# Fitting a Minibinder to a Helix-Turn-Helix Protein

A surface that mixes aliphatic and aromatic side chains with hydroxyls and exposed backbone poses a chemical problem: a binder must cover the nonpolar parts while leaving the polar groups access to water or another partner. A helix-turn-helix protein from Lachnospiraceae presented such a site to an 81-residue minibinder.

Target sequence: MQIEKYIADKITFLCEKRDISKYRLSQLSGISQSSLGRIMAQENLPSLITLEKICAALGVTLSQLFSGR

Starting binder: MSEEELDDDERAIIRWLEARLREGGLEPSGVFEAMASLGDDELLAFVEFIEAPLVESRDDPDYEEIKARLRRLRERLRRRQ

Folding the sequences together gives this model.
Amino acid sequence: MQIEKYIADKITFLCEKRDISKYRLSQLSGISQSSLGRIMAQENLPSLITLEKICAALGVTLSQLFSGR
Amino acid sequence: MSEEELDDDERAIIRWLEARLREGGLEPSGVFEAMASLGDDELLAFVEFIEAPLVESRDDPDYEEIKARLRRLRERLRRRQ
């Protein structure tokens, strides 16, 4: 399994489910748009701290992100 | 039924991850729940996610211990498949 793809797909799914744009996610999480862009393009793996910030912005826990739906 | 039976490796990994989050100024959330409740496939993905950046954490005093515990956990999960 390619973990970069796994993470990017989960973030994309949650953004779609919650109707949150990459720009809005950047504002809510404090993560730059360029960094989010690389993460969602499967070019970078986020740190745990970065992933927690993304989860908080999306209103989910780590468990919810990894379990999906 | 034993739904959340965590072994020593899992508990040590949780403690390490929670410490990393607190150092970053975040309140730990979801790490214990993820380790305790995720299915084997999702937990394998979580383990891979944690293992991938460990080379960048080699200055961490627990680096070798956590690396070994993650490897053992991954091996146990693979045997269940």

All structures were predicted and all outcomes computed from their interfaces, not measured. Each mutant of the binder was made from, and compared with, the current lead, initially the starting design.

## Arg20 to Lys, Ala45 to Ile

Arg20, in the binder's first helix, grazed target Ile49, while Ala45, in the third, lay against target Tyr6 and Phe66. The mutant was superior by the score and became the current lead. Both positions kept their partners, and binder Glu33 now hydrogen-bonded to target Ser63. Isoleucine may have covered the aromatic rings more fully, although neither mutation was tested alone.

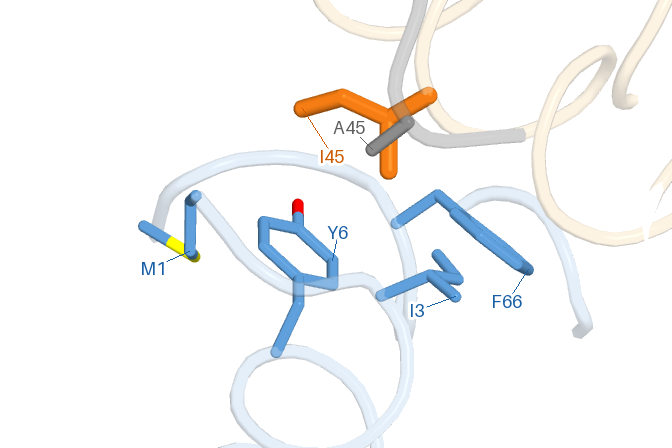
Ala45 to Ile, with the old side chain gray, the new one orange, and target Met1, Ile3, Tyr6 and Phe66 blue. Throughout, dashed lines are the polar contacts of just the one model drawn; the description keeps to bonds found in a majority of the models.

## Pro53 to Ala

Pro53, in the third helix, lightly touched target Leu45. Its replacement was predicted to be advantageous and was carried forward. Ala53 only brushed target Leu45 and Pro46, so the benefit probably arose within the helix, where alanine restores the backbone NH that proline lacks.

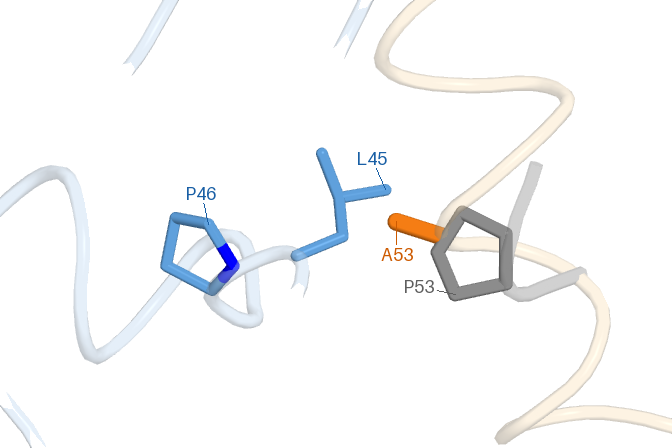
Pro53 to Ala beside target Leu45 and Pro46.

## Glu42 to Asp, Ile45 to Glu, Phe46 to Tyr

These third-helix residues all met target Phe66, with Glu42 also reaching target Ser67 and Ile45 target Tyr6. Predicted binding was weaker, and the mutant was dropped. Asp42 lost the serine contact, while Glu45 and Tyr46 kept their partners. Pressing a carboxylate against aromatic rings at position 45 was one plausible cost.

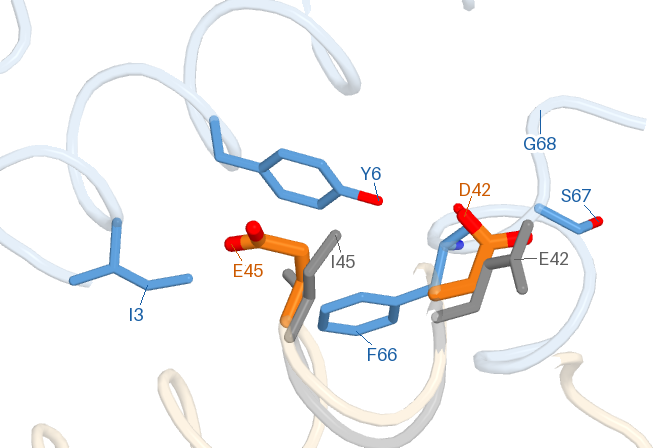
Ile45 to Glu and Glu42 to Asp near target Tyr6, Phe66 and Ser67.

## Phe46 to Trp, Glu48 to Val, Glu56 to Gln

Along the same helix, Phe46 rested on target Phe66, Glu48 skimmed target Met1 and Ile3, and Glu56 just reached target Ser47. This combination was inferior by the score and was set aside. Val48 and Gln56 sat more closely against target Ile3 and Ser47, respectively, but binder Phe49 lost target Pro46. Trp46 kept its partner, though its bulk may have disturbed the neighboring fit.

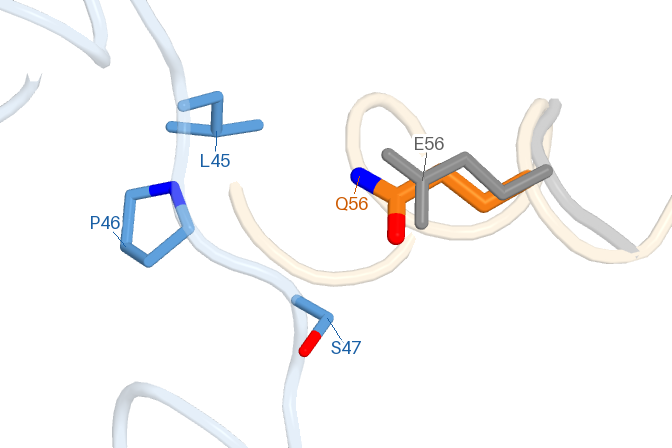
Glu56 to Gln beside target Leu45, Pro46 and Ser47.

## Trp16 to Phe, Glu27 to Pro, Ile45 to Tyr, Phe49 to Tyr

Trp16 in the first helix and Glu27 in a loop had no lasting target contact, and Ile45 met target Tyr6 and Phe66. Phe49, in the third helix, nestled among target Ile3, Ile7, Leu45, Pro46, Leu48, Leu51 and Phe66. Predicted binding was stronger, and all four mutations entered the current lead.

Tyr49 kept those contacts and added hydrogen bonds to the backbone of target Pro46, Ser47 and Leu48, while the other mutated positions gained no partners. A ring that filled the nonpolar pocket and also satisfied its polar rim was the likeliest explanation, but its contribution was not isolated.

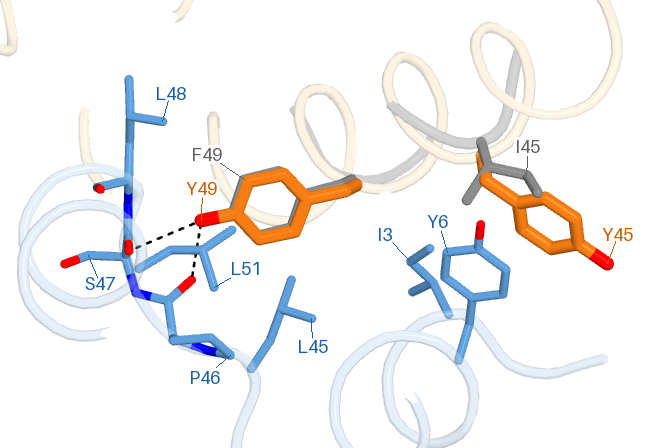
Phe49 to Tyr and Ile45 to Tyr with target Ile3, Tyr6, Pro46, Ser47 and Leu48.

## Leu38 to Tyr, Tyr45 to His

Leu38, in the loop before the third helix, lay against target Ser63, Phe66 and Ser67, and Tyr45 against target Tyr6 and Phe66. The pair was predicted to be severely damaging and was rejected. Tyr38 hydrogen-bonded to the backbone of target Leu62 but lost target Ser67, while His45 kept its partners. Crowding at the loop, or the more polar histidine, may have outweighed the new bond.

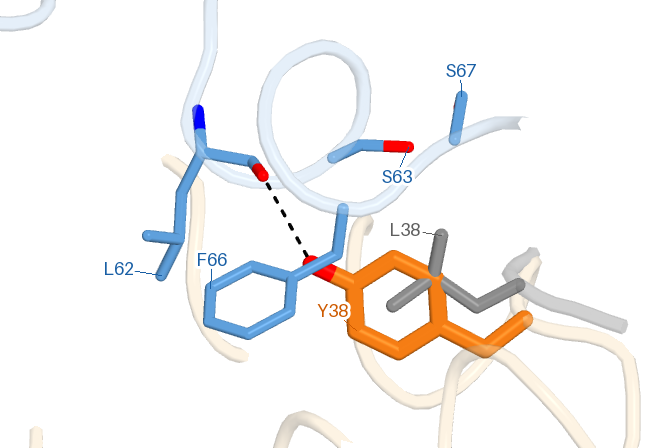
Leu38 to Tyr among target Leu62, Ser63, Phe66 and Ser67.

## Asp41 to Glu

Asp41, in the third helix, made no persistent contact with the target. The mutation was predicted to be tolerated, without gain, and the current lead stood. Glu41 also found no partner, which probably explained why a longer side chain of the same charge mattered little.

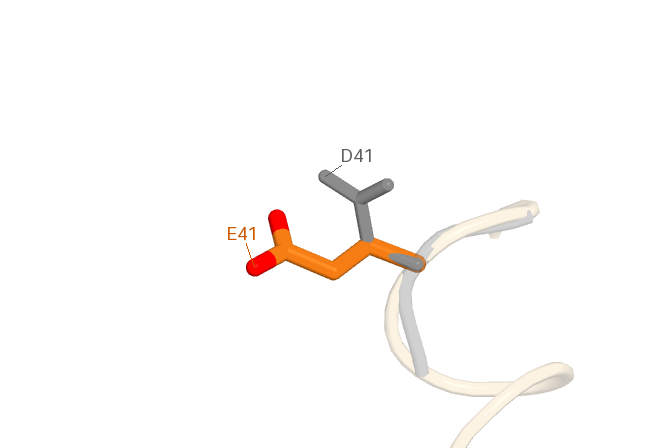
Asp41 to Glu, with no target residue near enough to draw.

## Lys20 to Pro, Leu38 to Phe, Tyr49 to Val

Lys20 grazed target Ile49, Leu38 met target Ser63, Phe66 and Ser67, and Tyr49 occupied the pocket. The mutant was far inferior by the score and was discarded. It could not be placed reliably on the target, so its contacts were unknown. Proline could have disrupted the first helix, and valine offered neither the ring nor the hydroxyl of tyrosine.

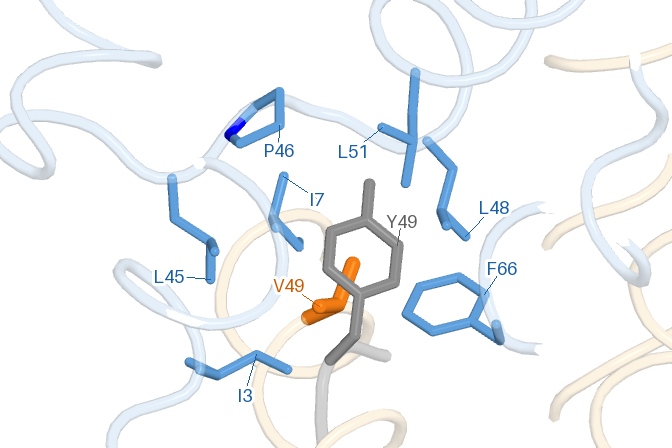
Tyr49 to Val with target Ile3, Ile7, Leu45, Leu48, Leu51 and Phe66.

## Lys20 to Asn, Leu38 to Arg, Tyr49 to Arg, Ile50 to Thr

Lys20, Leu38 and Tyr49 began with the contacts just described, and neighboring Ile50 brushed target Leu48. Predicted binding was much weaker, leaving the current lead unchanged. No trustworthy bound arrangement emerged. Arginines at largely nonpolar sites would probably be costly to strip of water, though no single mutation could be blamed.

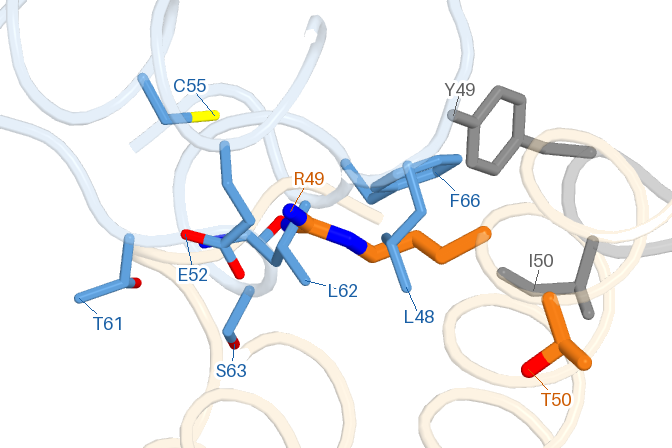
Tyr49 to Arg and Ile50 to Thr, overlaid on the earlier design's pose, near target Leu48, Glu52, Leu62 and Phe66.

## Leu38 to Ile, Tyr45 to Asp

Both original residues touched target Phe66, with Leu38 also meeting target Ser63 and Ser67, and Tyr45 target Tyr6. These mutations were predicted to be highly damaging and were not kept. Ile38 retained only target Ser63, while Asp45 kept its partners and hydrogen-bonded to target Tyr6. That bond apparently could not offset lost packing and a charge beside the rings.

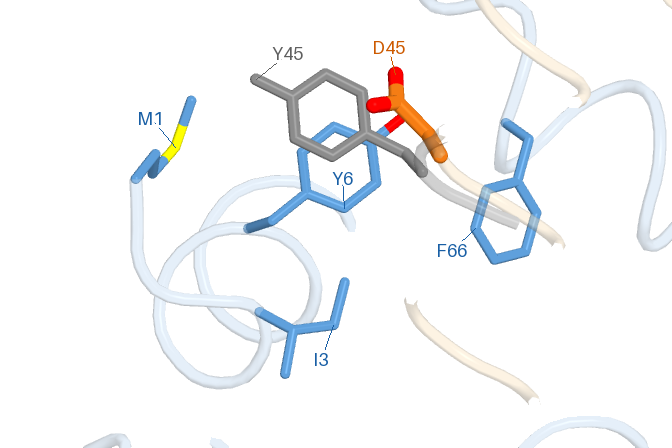
Tyr45 to Asp beside target Met1, Ile3, Tyr6 and Phe66.

## Glu5 to Asp, Tyr45 to Ile

Glu5, in the binder's opening loop, had no regular target partner, whereas Tyr45 covered target Tyr6 and Phe66. Predicted binding was essentially unchanged, and the current lead was retained. Ile45 touched the same rings, suggesting that nonpolar bulk mattered more here than aromaticity.

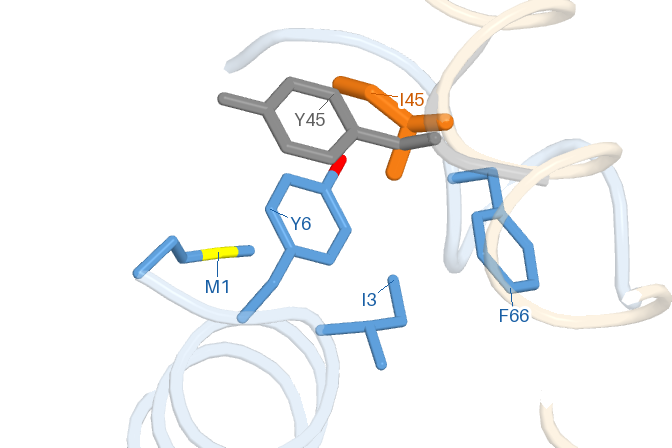
Tyr45 to Ile beside target Met1, Ile3, Tyr6 and Phe66.

## Ser29 to Glu, Asp41 to Glu, Tyr45 to Ile

Neither Ser29, in the second helix, nor Asp41 consistently touched the target, while Tyr45 lay on target Tyr6 and Phe66. Superior by the score, this mutant became the current lead. Ile45 added target Met1, and binder Leu26 and Glu42 gained target Glu52 and Ser67, respectively. The new glutamates made no lasting contact. Since the changes at 41 and 45 had each appeared in a neutral mutant, Glu29 or the combination may have helped, but the contacts did not settle why.

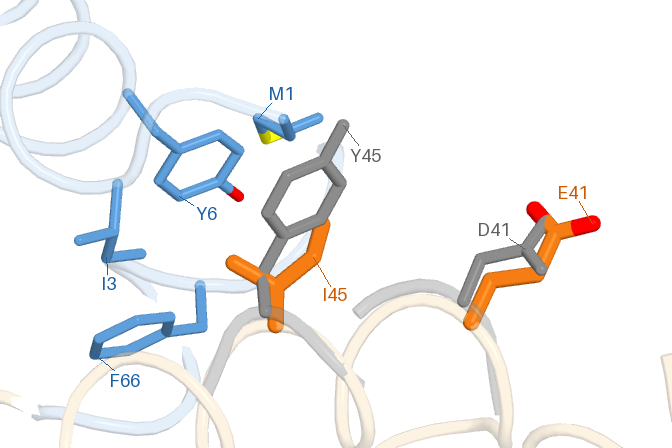
Tyr45 to Ile and Asp41 to Glu with target Met1, Ile3, Tyr6 and Phe66.

## Ser37 to Thr, Glu56 to Asp

Ser37, in the second helix, hydrogen-bonded to target Ser63, and Glu56 skimmed target Ser47. The mutant was about level by the score and was not adopted. Both interactions survived, presumably because the hydroxyl and carboxylate were conserved.

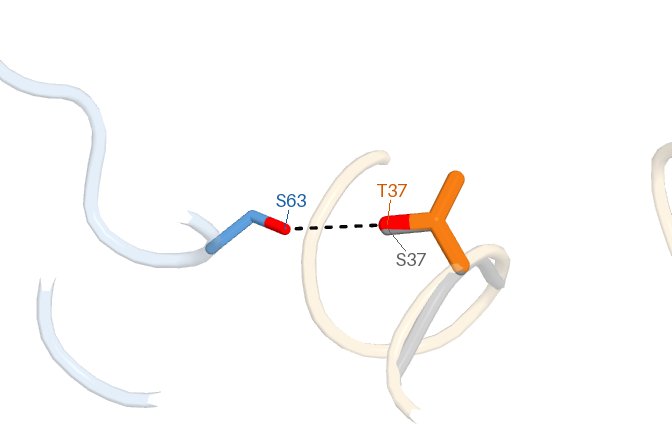
Ser37 to Thr beside target Ser63.

## Lys20 to Ser, Leu38 to Ile

Lys20 lightly touched target Ile49, and Leu38 rested on target Ser63 and Phe66. Predicted binding was far weaker, so both mutations were dropped. Ser20 kept its glancing contact, but Ile38 again lost target Phe66, and binder Glu33 lost its packing against target Thr61 and Ser63. Although never tested alone, isoleucine seemed to branch too near the backbone to reproduce leucine's reach.

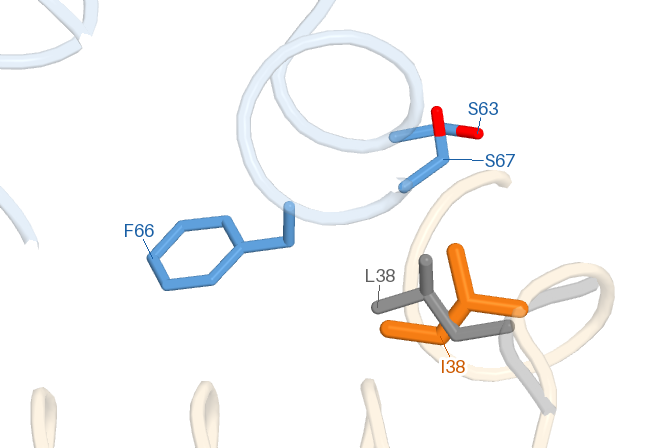
Leu38 to Ile near target Ser63, Phe66 and Ser67.

## Ile50 to Trp

Ile50 made only marginal contact with target Leu48. The mutation was predicted to be strongly damaging and was rejected. Trp50 still only grazed that leucine, while binder Glu33 lost its packing against target Thr61 and Ser63. The large indole may have shifted the binder's helices, but the contacts alone did not explain so large a penalty.

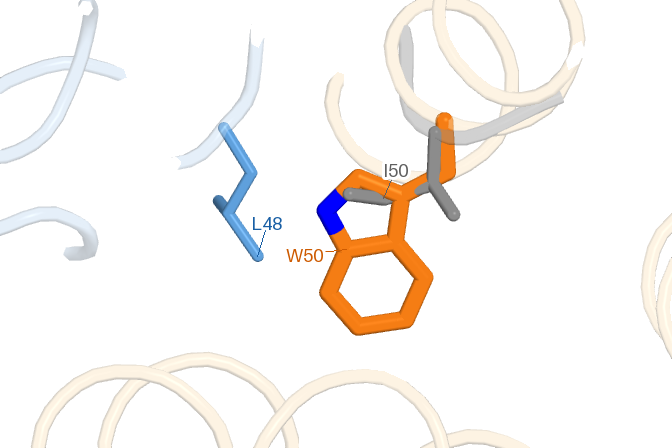
Ile50 to Trp beside target Leu48.

## Phe46 to Tyr, Glu56 to Lys

Phe46 lay against target Phe66, and Glu56 brushed target Ser47. The pair was predicted to be tolerated but brought no advantage and was not carried forward. Tyr46 kept its partner, while Lys56 settled against target Ser47 and hydrogen-bonded to the backbone of target Leu45. Lost packing by binder Glu33 may have cancelled these gains.

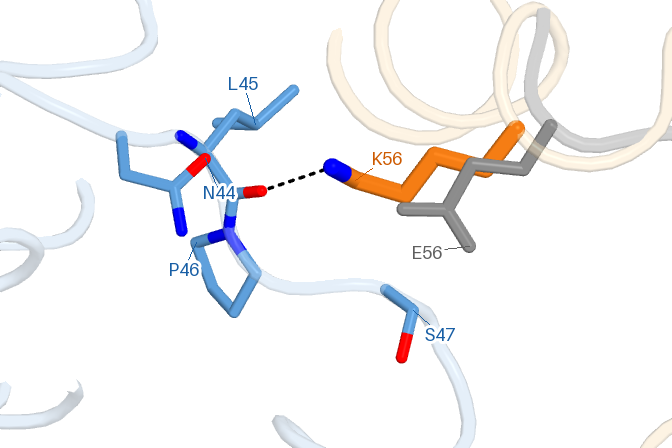
Glu56 to Lys with target Asn44, Leu45, Pro46 and Ser47.

## The final design and the target's preferences

The best design combined Trp16 to Phe, Arg20 to Lys, Glu27 to Pro, Ser29 to Glu, Asp41 to Glu, Ala45 to Ile, Phe49 to Tyr and Pro53 to Ala. It was far superior to the start by the score, and its interface was predicted with confidence.

Final binder: MSEEELDDDERAIIRFLEAKLREGGLPPEGVFEAMASLGDEELLIFVEYIEAALVESRDDPDYEEIKARLRRLRERLRRRQ

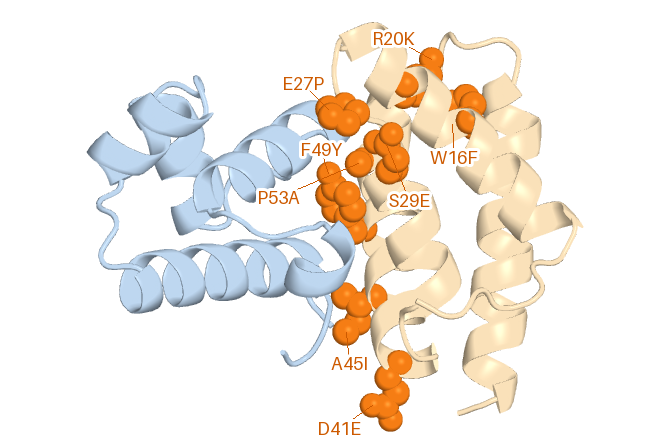
The final complex, with the target pale blue, the binder pale orange, and side chains that differ from the start as orange spheres.

The predictions favored tyrosine at binder position 49, its ring in the nonpolar pocket and its hydroxyl toward the target backbone. Around target Phe66, they favored leucine at binder position 38, isoleucine or tyrosine at 45, and phenylalanine at 46, where tyrosine was tolerated in one combination. Binder Leu17, Leu21 and Leu26 covered the patch around target Leu48 and Ile49, a small hydroxyl side chain at 37 suited target Ser63, and alanine was preferred to proline at 53.

The predictions argued against tryptophan at binder position 50. Less directly, through combined mutations, they also disfavored acids at 45, valine or arginine at 49, and every replacement tried for Leu38. Added hydrogen bonds did not reliably strengthen predicted binding, and appeared most useful when the nonpolar fit was preserved.